Reshaping a minibinder for a tetratricopeptide repeat protein

The target is a tetratricopeptide repeat protein from Verrucomicrobiae.

Target sequence: MLGELQLGHFEEANKELEALPAEARTSHEDLALRAEFYSQTSSWESLREIADLLVTNWPEDAGHWIFLGYATRRCRSIEEAGKVLKEALVRHGKEPLLHFNLACYAAQSGRLDDARRRLAEAIRLDPGMRKLADKDPDLDPLKEADNSV

Starting binder: MMSPEKKRLIAYLVFQYYIYLSLVEPDASDEEIERALEEYEERLEGKSVEELKREFRELFKEVIRAIMITQGF

Predicted structure:
Amino acid sequence: MLGELQLGHFEEANKELEALPAEARTSHEDLALRAEFYSQTSSWESLREIADLLVTNWPEDAGHWIFLGYATRRCRSIEEAGKVLKEALVRHGKEPLLHFNLACYAAQSGRLDDARRRLAEAIRLDPGMRKLADKDPDLDPLKEADNSV
Amino acid sequence: MMSPEKKRLIAYLVFQYYIYLSLVEPDASDEEIERALEEYEERLEGKSVEELKREFRELFKEVIRAIMITQGF
């Protein structure tokens, strides 16, 4: 939920958005800002709709695909989110966060061999992903399985 | 005189930076955050519209990373 300071800055940004002609309010930056706002207010269906528009018009930006998967998991299903991120890999096969997210989805679905493979790829692409993996509760099933050996 | 597009981009960047700071500086006071935002806004006022658009795209990447790191997937 937004704090008082965050609401003030949102109101300022929204005021500037409203000052523009309607066609200007559909620019890349306008839509991306709305996506960022919806992510912070947990407006998952709104985020999904905006992120879908963003990936349609600017598919070369991996961040939009990440937002689309993020929202889809929360308002639809982890299975549908996985399909989104697998499609994103066609363009963004070297984006570590896509592989990391897919590892999380696989672990939550009980597909532990797939989770290990995708996590290893994320870490290969960005070693910093190991620290993230240590903290992420989505990967607990993988950690529990490894410890049971 | 600052154009409407430039005003809009600066407001957007200040909001993005607020989100970023809230995620990466969770212990900062409201006063520290507001001061950082004011200083940031002043730096942005000297930039062109094209520089602001480039900065928006770069900060967007950092916000996404910060969200994933702190709020999960």
């Amino acid at each position: 939920m937004l704090g008082e300071l965050q609401l003030g800055h949102f109101e300022e940004a929204n005021k500037e958005l409203e000052a523009l002609p309607a066609e200007a309010r559909t620019s890349h930056e306008d839509l991306a800002l709305r996506a960022e706002f919806y992510s912070q207010t947990s407006s998952w269906e709104s985020l999904r709709e905006i992120a879908d528009l963003l990936v349609t018009n600017w598919p070369e930006d991996a961040g939009h695909w990440i937002f689309l998967g993020y929202a889809t998991r929360r308002c639809r299903s982890i299975e549908e989110a996985g399909k989104v991120l697998k499609e994103a890999l066609v363009r963004h096969g070297k984006e570590p966060l896509l592989h990391f997210n897919l590892a999380c989805y696989a672990a939550q679905s009980g597909r532990l061999d797939d989770a290990r493979r995708r996590l290893a790829e994320a870490i290969r692409l960005d070693p910093g992903m190991r620290k993230l993996a240590d903290k992420d509760p989505d990967l607990d099933p993988l950690k529990e399985a490894d410890n049971s050996v | 005189m600052m154009s409407p597009e430039k005003k809009r981009l600066i407001a957007y960047l200040v909001f993005q930076y607020y989100i970023y700071l809230s995620l990466v500086e969770p212990d900062a006071s409201d006063e520290e955050i507001e001061r950082a935002l004011e200083e940031y806004e002043e730096r942005l006022e000297g930039k062109s519209v094209e520089e602001l658009k480039r900065e928006f795209r770069e900060l967007f990447k950092e916000v996404i990373r910060a969200i994933m790191i702190t709020q999960g997937f």

Every structure and outcome here is predicted by computer, and none is measured.

The first variant makes the binder substitution Y12->F and ranks far worse than the starting design. In the binder's first helix, Y12 lies against target L17, E29, D30 and L33 and hydrogen bonds to that D30. Phenylalanine stays in much the same place but has no hydroxyl to make the bond, which probably explains much of the drop. A hydrogen bond from binder E34 to target H9 also disappears. The starting design remains the running best.

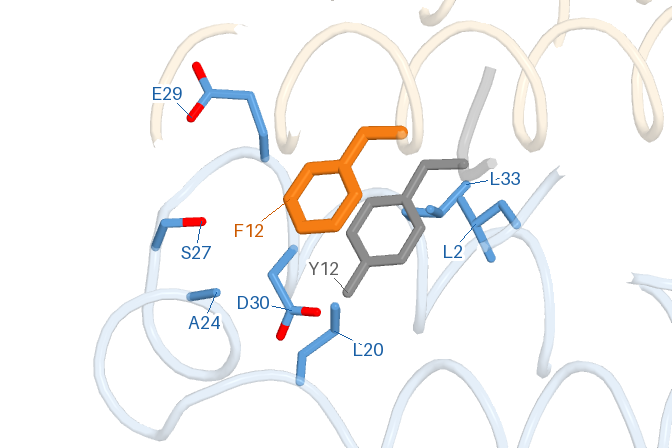
Y12->F near target E29, D30 and L33, with the old side chain in gray, the new one in orange and target residues in blue. These views use one predicted model apiece and draw its polar contacts as dashes; the text counts only contacts that most of the models share.

R65->Y, in the binder's third helix, is expected to help and becomes the running best. The arginine only grazes target L97, whereas tyrosine rests against it and hydrogen bonds to target E95. A broad ring plausibly covers the leucine better than a flexible, charged side chain does.

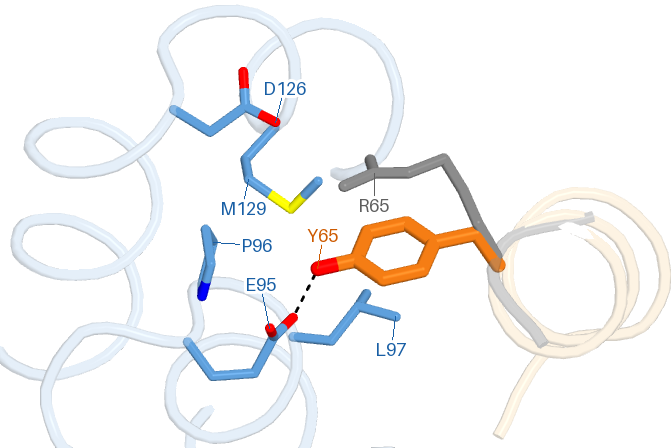
R65->Y beside target E95, L97 and M129.

With F15->M, computed binding goes up, and the substitution is carried forward. From the first helix, phenylalanine contacts target H9, F10, A13, L33 and F37, while methionine settles against L17, L33 and F37. A flexible chain may fit this hydrophobic patch more comfortably than a rigid ring. Nearby, binder Y12 picks up target L20 and binder Y18 picks up target F10, although binder R57 loses a salt bridge to target E29.

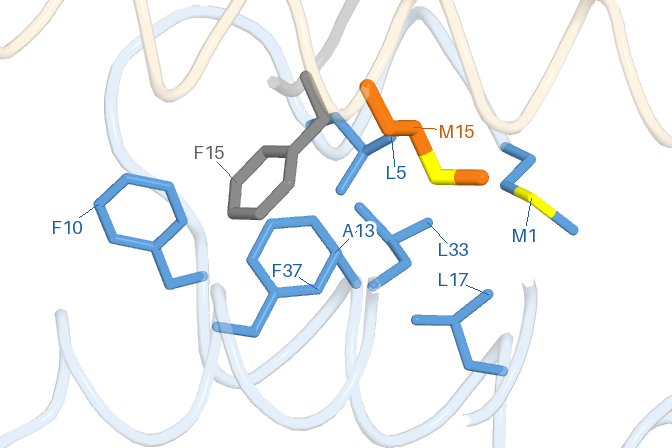
F15->M among target F10, A13, L17, L33 and F37.

The R8->P variant ranks worse, so arginine stays. Binder R8 leans on target A24, and proline touches target L20 instead. The likelier problem is the backbone: position 8 is in the first helix, and proline lacks the amide hydrogen that helical hydrogen bonding uses.

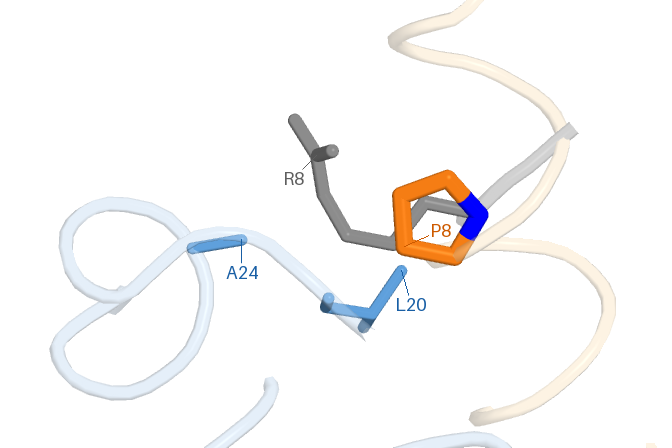
R8->P next to target L20 and A24.

M15->Q is expected to give a weaker binder and is dropped. Glutamine still reaches target L33 and F37 but loses methionine's contact with L17. The two side chains are similar in length, which suggests that the cost lies in putting a polar amide among hydrophobic groups.

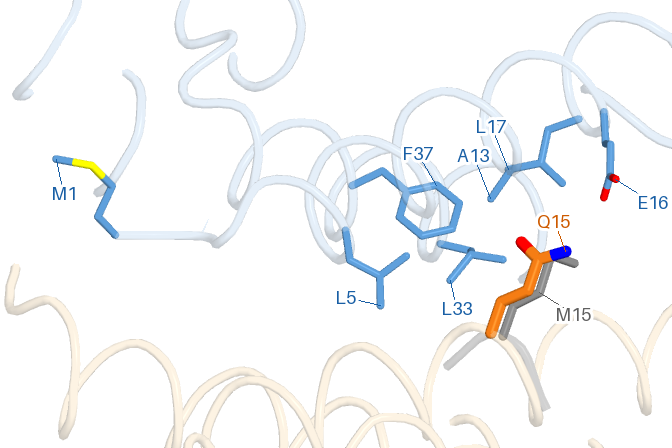
M15->Q facing target L17, L33 and F37.

Y18->L leaves the ranking about where it is, and the running best keeps its tyrosine. That first-helix residue rests on target F10, and leucine holds this contact while adding target H9. The aromatic ring appears to be optional here.

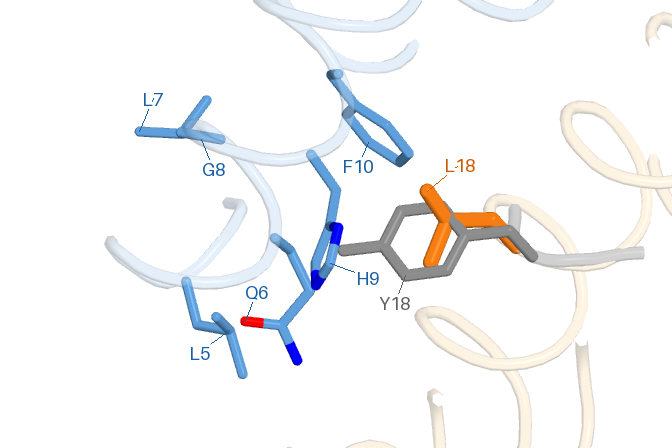
Y18->L alongside target Q6, H9 and F10.

With I19->M, computed binding goes down, so isoleucine is retained. Binder I19, in the first helix, nestles among target F10, E36, F37 and Q40. Methionine keeps the others but lets go of Q40, which binder L23 now touches. This spot may prefer a compact, branched shape, even though methionine suits position 15 just one turn away.

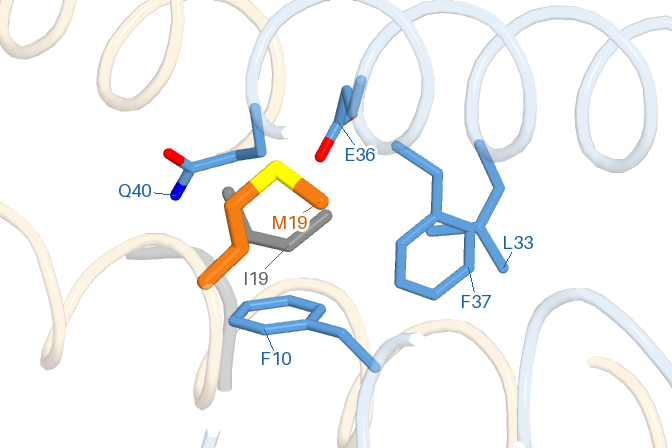
I19->M amid target F10, E36, F37 and Q40.

Y12->F, now made in a binder carrying Y65 and M15, ranks worse and is set aside. Both rings contact target L17, L20, E29, D30 and L33, but only tyrosine hydrogen bonds to target D30. With the same neighbors around either ring, the case for the hydroxyl is clearer than before.

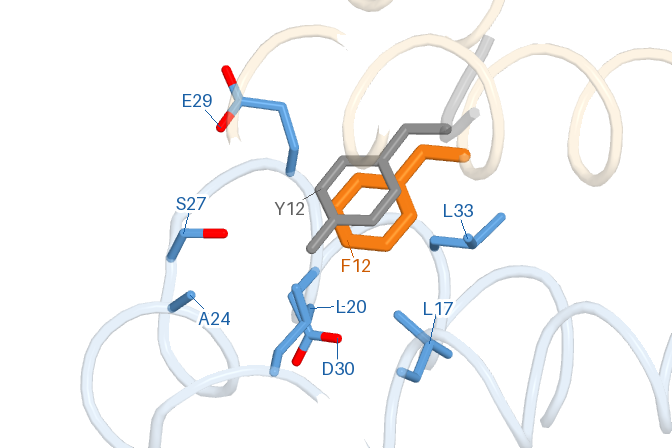
Y12->F surrounded by target L17, L20, E29, D30 and L33.

E41->A makes no appreciable difference to computed binding and is not adopted. Neither side chain has a lasting contact with the target from this second-helix position, so there is presumably little to gain or lose.

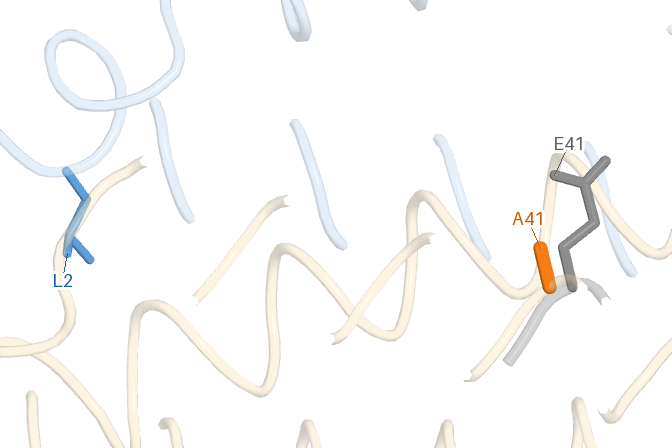
E41->A shown with target L2.

The paired substitution F60->Y + F73->A is expected to make a stronger binder, and both changes enter the running best. In the third helix, Y60 keeps the phenylalanine's contacts with target A32, E36, G63, H64 and F67, while reaching D61 and adding a hydrogen bond to H64.

At the binder's tail, alanine gives up the ring's contacts with target L97, F100, L132 and D136 but stays against N101 and C104. Its backbone hydrogen bonds shift from target R73 and R74 to R74 and Y105. Binder M68 also gains contact with target L97, and binder Q71 bonds to target Y70. The new hydroxyl, a better-seated tail or both could be responsible, since neither substitution is tested alone.

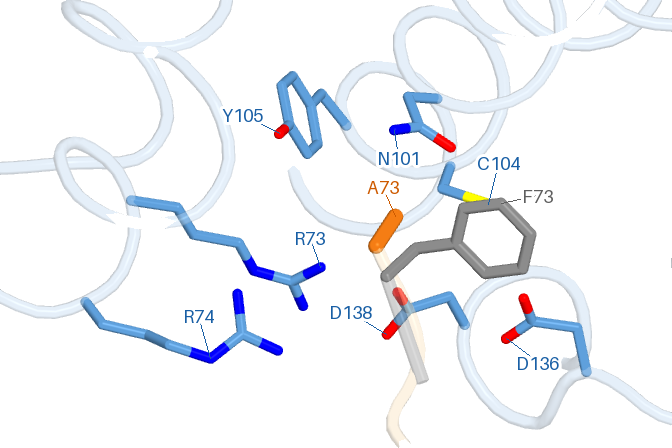
F73->A near target R73, R74, N101, C104 and Y105.

The Y65->L variant ranks about level with the running best, which keeps Y65. Tyrosine covers target L97 and M129, and leucine covers only L97. This suggests that the earlier gain over arginine owes more to hydrophobic contact with L97 than to anything unique to tyrosine.

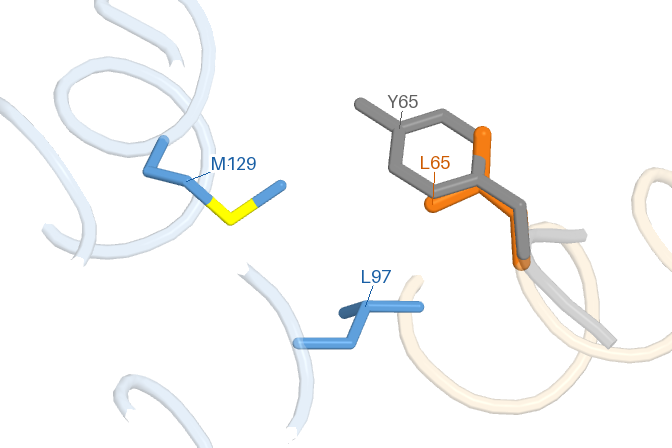
Y65->L beside target L97 and M129.

Y18->T is expected neither to help nor to hurt, and is left out. Tyrosine here touches target Q6 and F10, while the smaller threonine reaches only Q6. Binder M15 and I19 also lose touch with target F37. As with leucine, position 18 tolerates a quite different side chain.

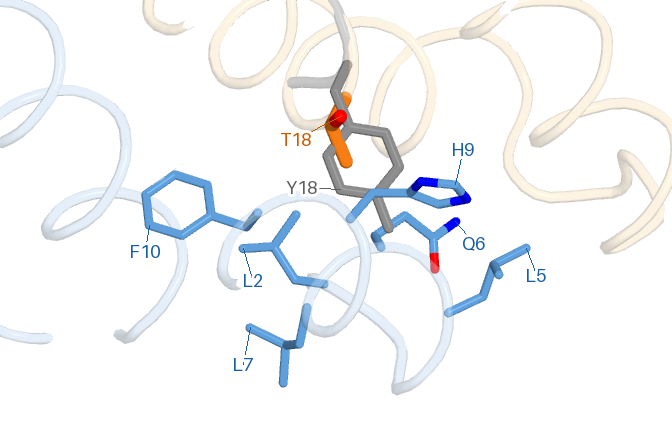
Y18->T alongside target L5, Q6 and F10.

With R8->K, computed binding holds steady, and R8 stays. Arginine lies against target L20 and A24, whereas lysine merely brushes A24 and S27. Those arginine contacts seem dispensable, which supports a backbone explanation for the proline result.

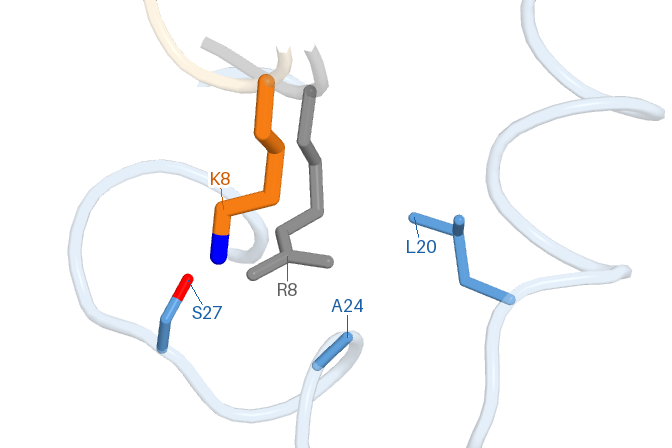
R8->K near target L20, A24 and S27.

D30->L, in the binder's second helix, ranks about the same and is not kept. The aspartate skims target L5 and Q6, and leucine only skims target L2. The position seems too peripheral for a hydrophobic group to bury much surface.

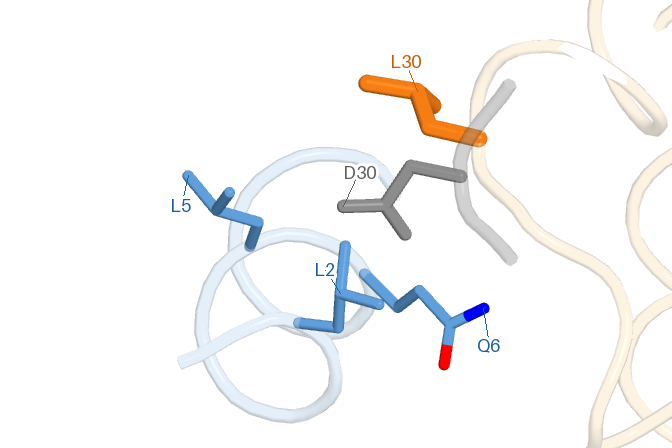
Binder D30->L with target L2, L5 and Q6.

R8->H + G72->D leaves computed binding essentially unchanged, so neither is carried forward. Histidine keeps target L20 and trades A24 for E16. In the binder's tail, G72 has only glancing contact with target Y70 and R74. Aspartate makes a backbone hydrogen bond to R74 but brings its negative charge close to target D136 and D138. Gains and losses may cancel, though the pairing hides each substitution's own effect.

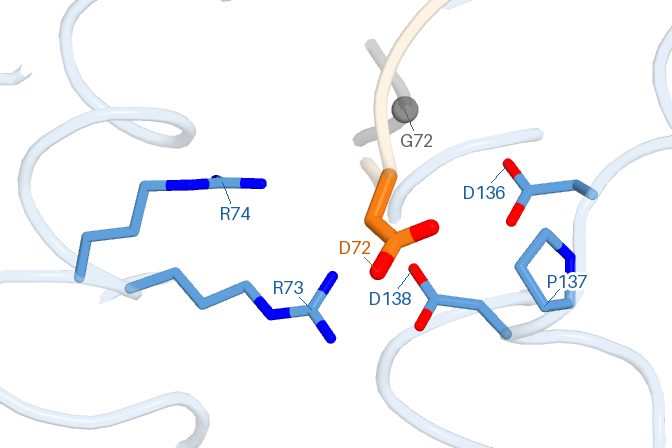
G72->D near target R74, D136 and D138.

The Q71->K variant is expected to bind about as well as the running best, which keeps glutamine. At the end of the third helix, Q71 hydrogen bonds to target Q40 and Y70, while lysine scarcely reaches Y70 and R74. The contacts do not explain why losing those bonds costs so little.

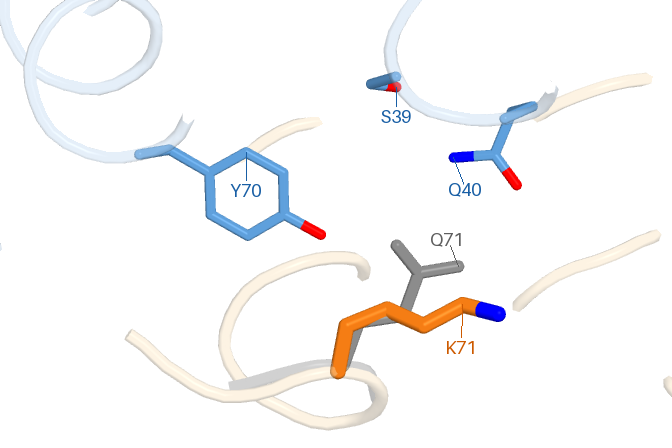
Q71->K beside target S39, Q40 and Y70.

D30->I in the binder has no clear effect on the ranking and is passed over. The aspartate's faint contact with target L5 and Q6 gives way to no consistent contact at all. Like leucine, isoleucine apparently finds little to hold here.

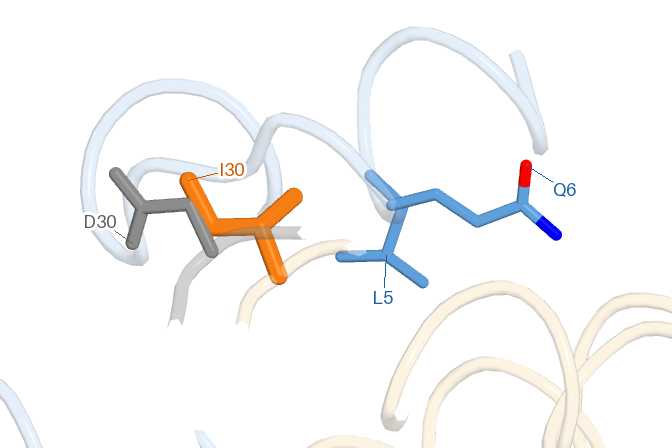
Binder D30->I with target L5 and Q6.

With L9->K, computed binding stays about level, and leucine remains. This first-helix residue rests against target E29, and lysine turns that contact into a salt bridge. Such pairs often bring little net benefit, because both charges already interact well with water.

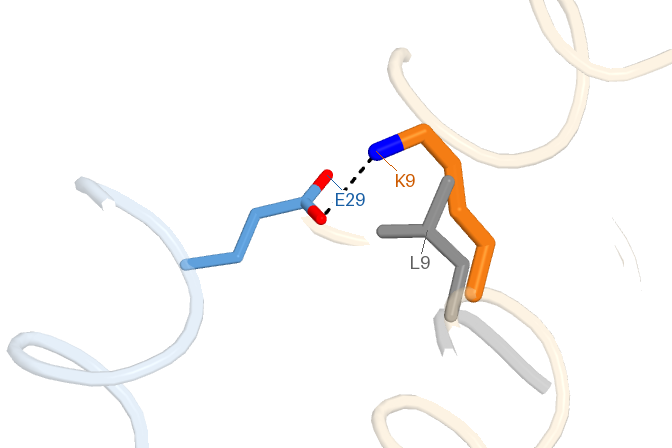
L9->K next to target E29.

Q16->F is expected to hurt, and the running best stands. From the first helix, glutamine touches target E36 and hydrogen bonds to it. Phenylalanine spreads over target A32, L33 and E36 but cannot make that bond, and binder M15 loses its hold on target L33 and F37. The ring probably both deprives the carboxylate of a partner and disturbs the neighboring packing.

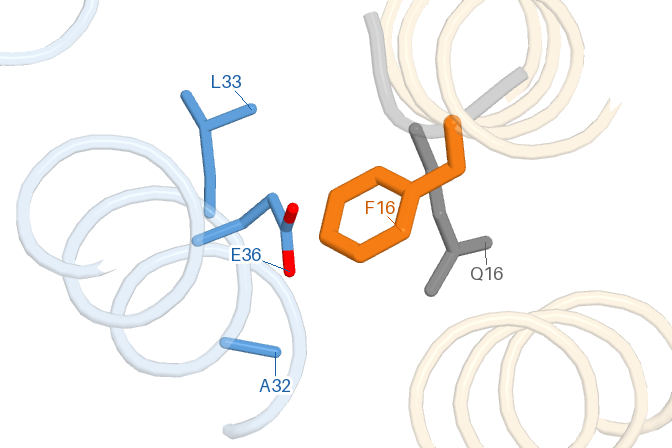
Q16->F facing target A32, L33 and E36.

The best design overall carries F15->M + F60->Y + R65->Y + F73->A. It ranks far better than the start, and its interface is predicted with confidence.

Final binder: MMSPEKKRLIAYLVMQYYIYLSLVEPDASDEEIERALEEYEERLEGKSVEELKREFRELYKEVIYAIMITQGA

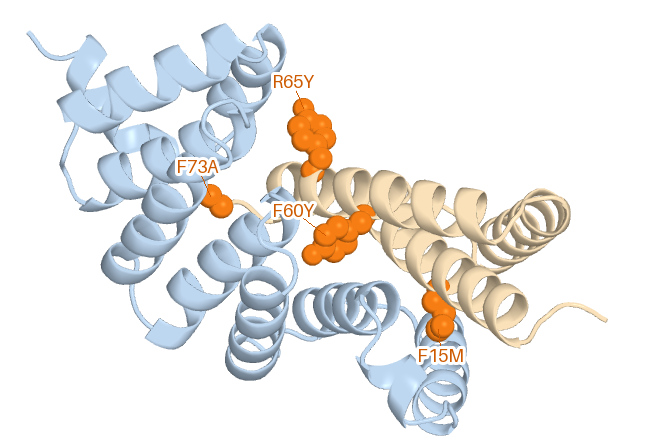
The final complex, with the target in pale blue, the binder in pale orange and the side chains that differ from the start as orange spheres.

The predictions favor a binder that engages this target with its first and third helices. On the first, they favor tyrosine at position 12, bonded to target D30, and glutamine at 16, bonded to target E36. The hydrophobic patch around target F10, L17, L33 and F37 is best served, among the residues tried, by flexible methionine at 15 and branched isoleucine at 19.

On the third helix, the predictions favor a side chain at 65 that can cover target L97, with tyrosine and leucine doing about equally well. They also favor tyrosine at 60, by target H64, in combination with a small alanine at 73. Binder F56, I64, I67 and M68 supply further modelled packing, though no variant tests them.

The changes to avoid are those that remove the hydrogen bonds at 12 or 16, or that put a polar amide at 15, methionine at 19 or proline at 8. The other substitutions tried at binder positions 8, 9, 18, 30, 41, 71 and 72 leave computed binding about the same, even when they add a salt bridge or a new packing contact.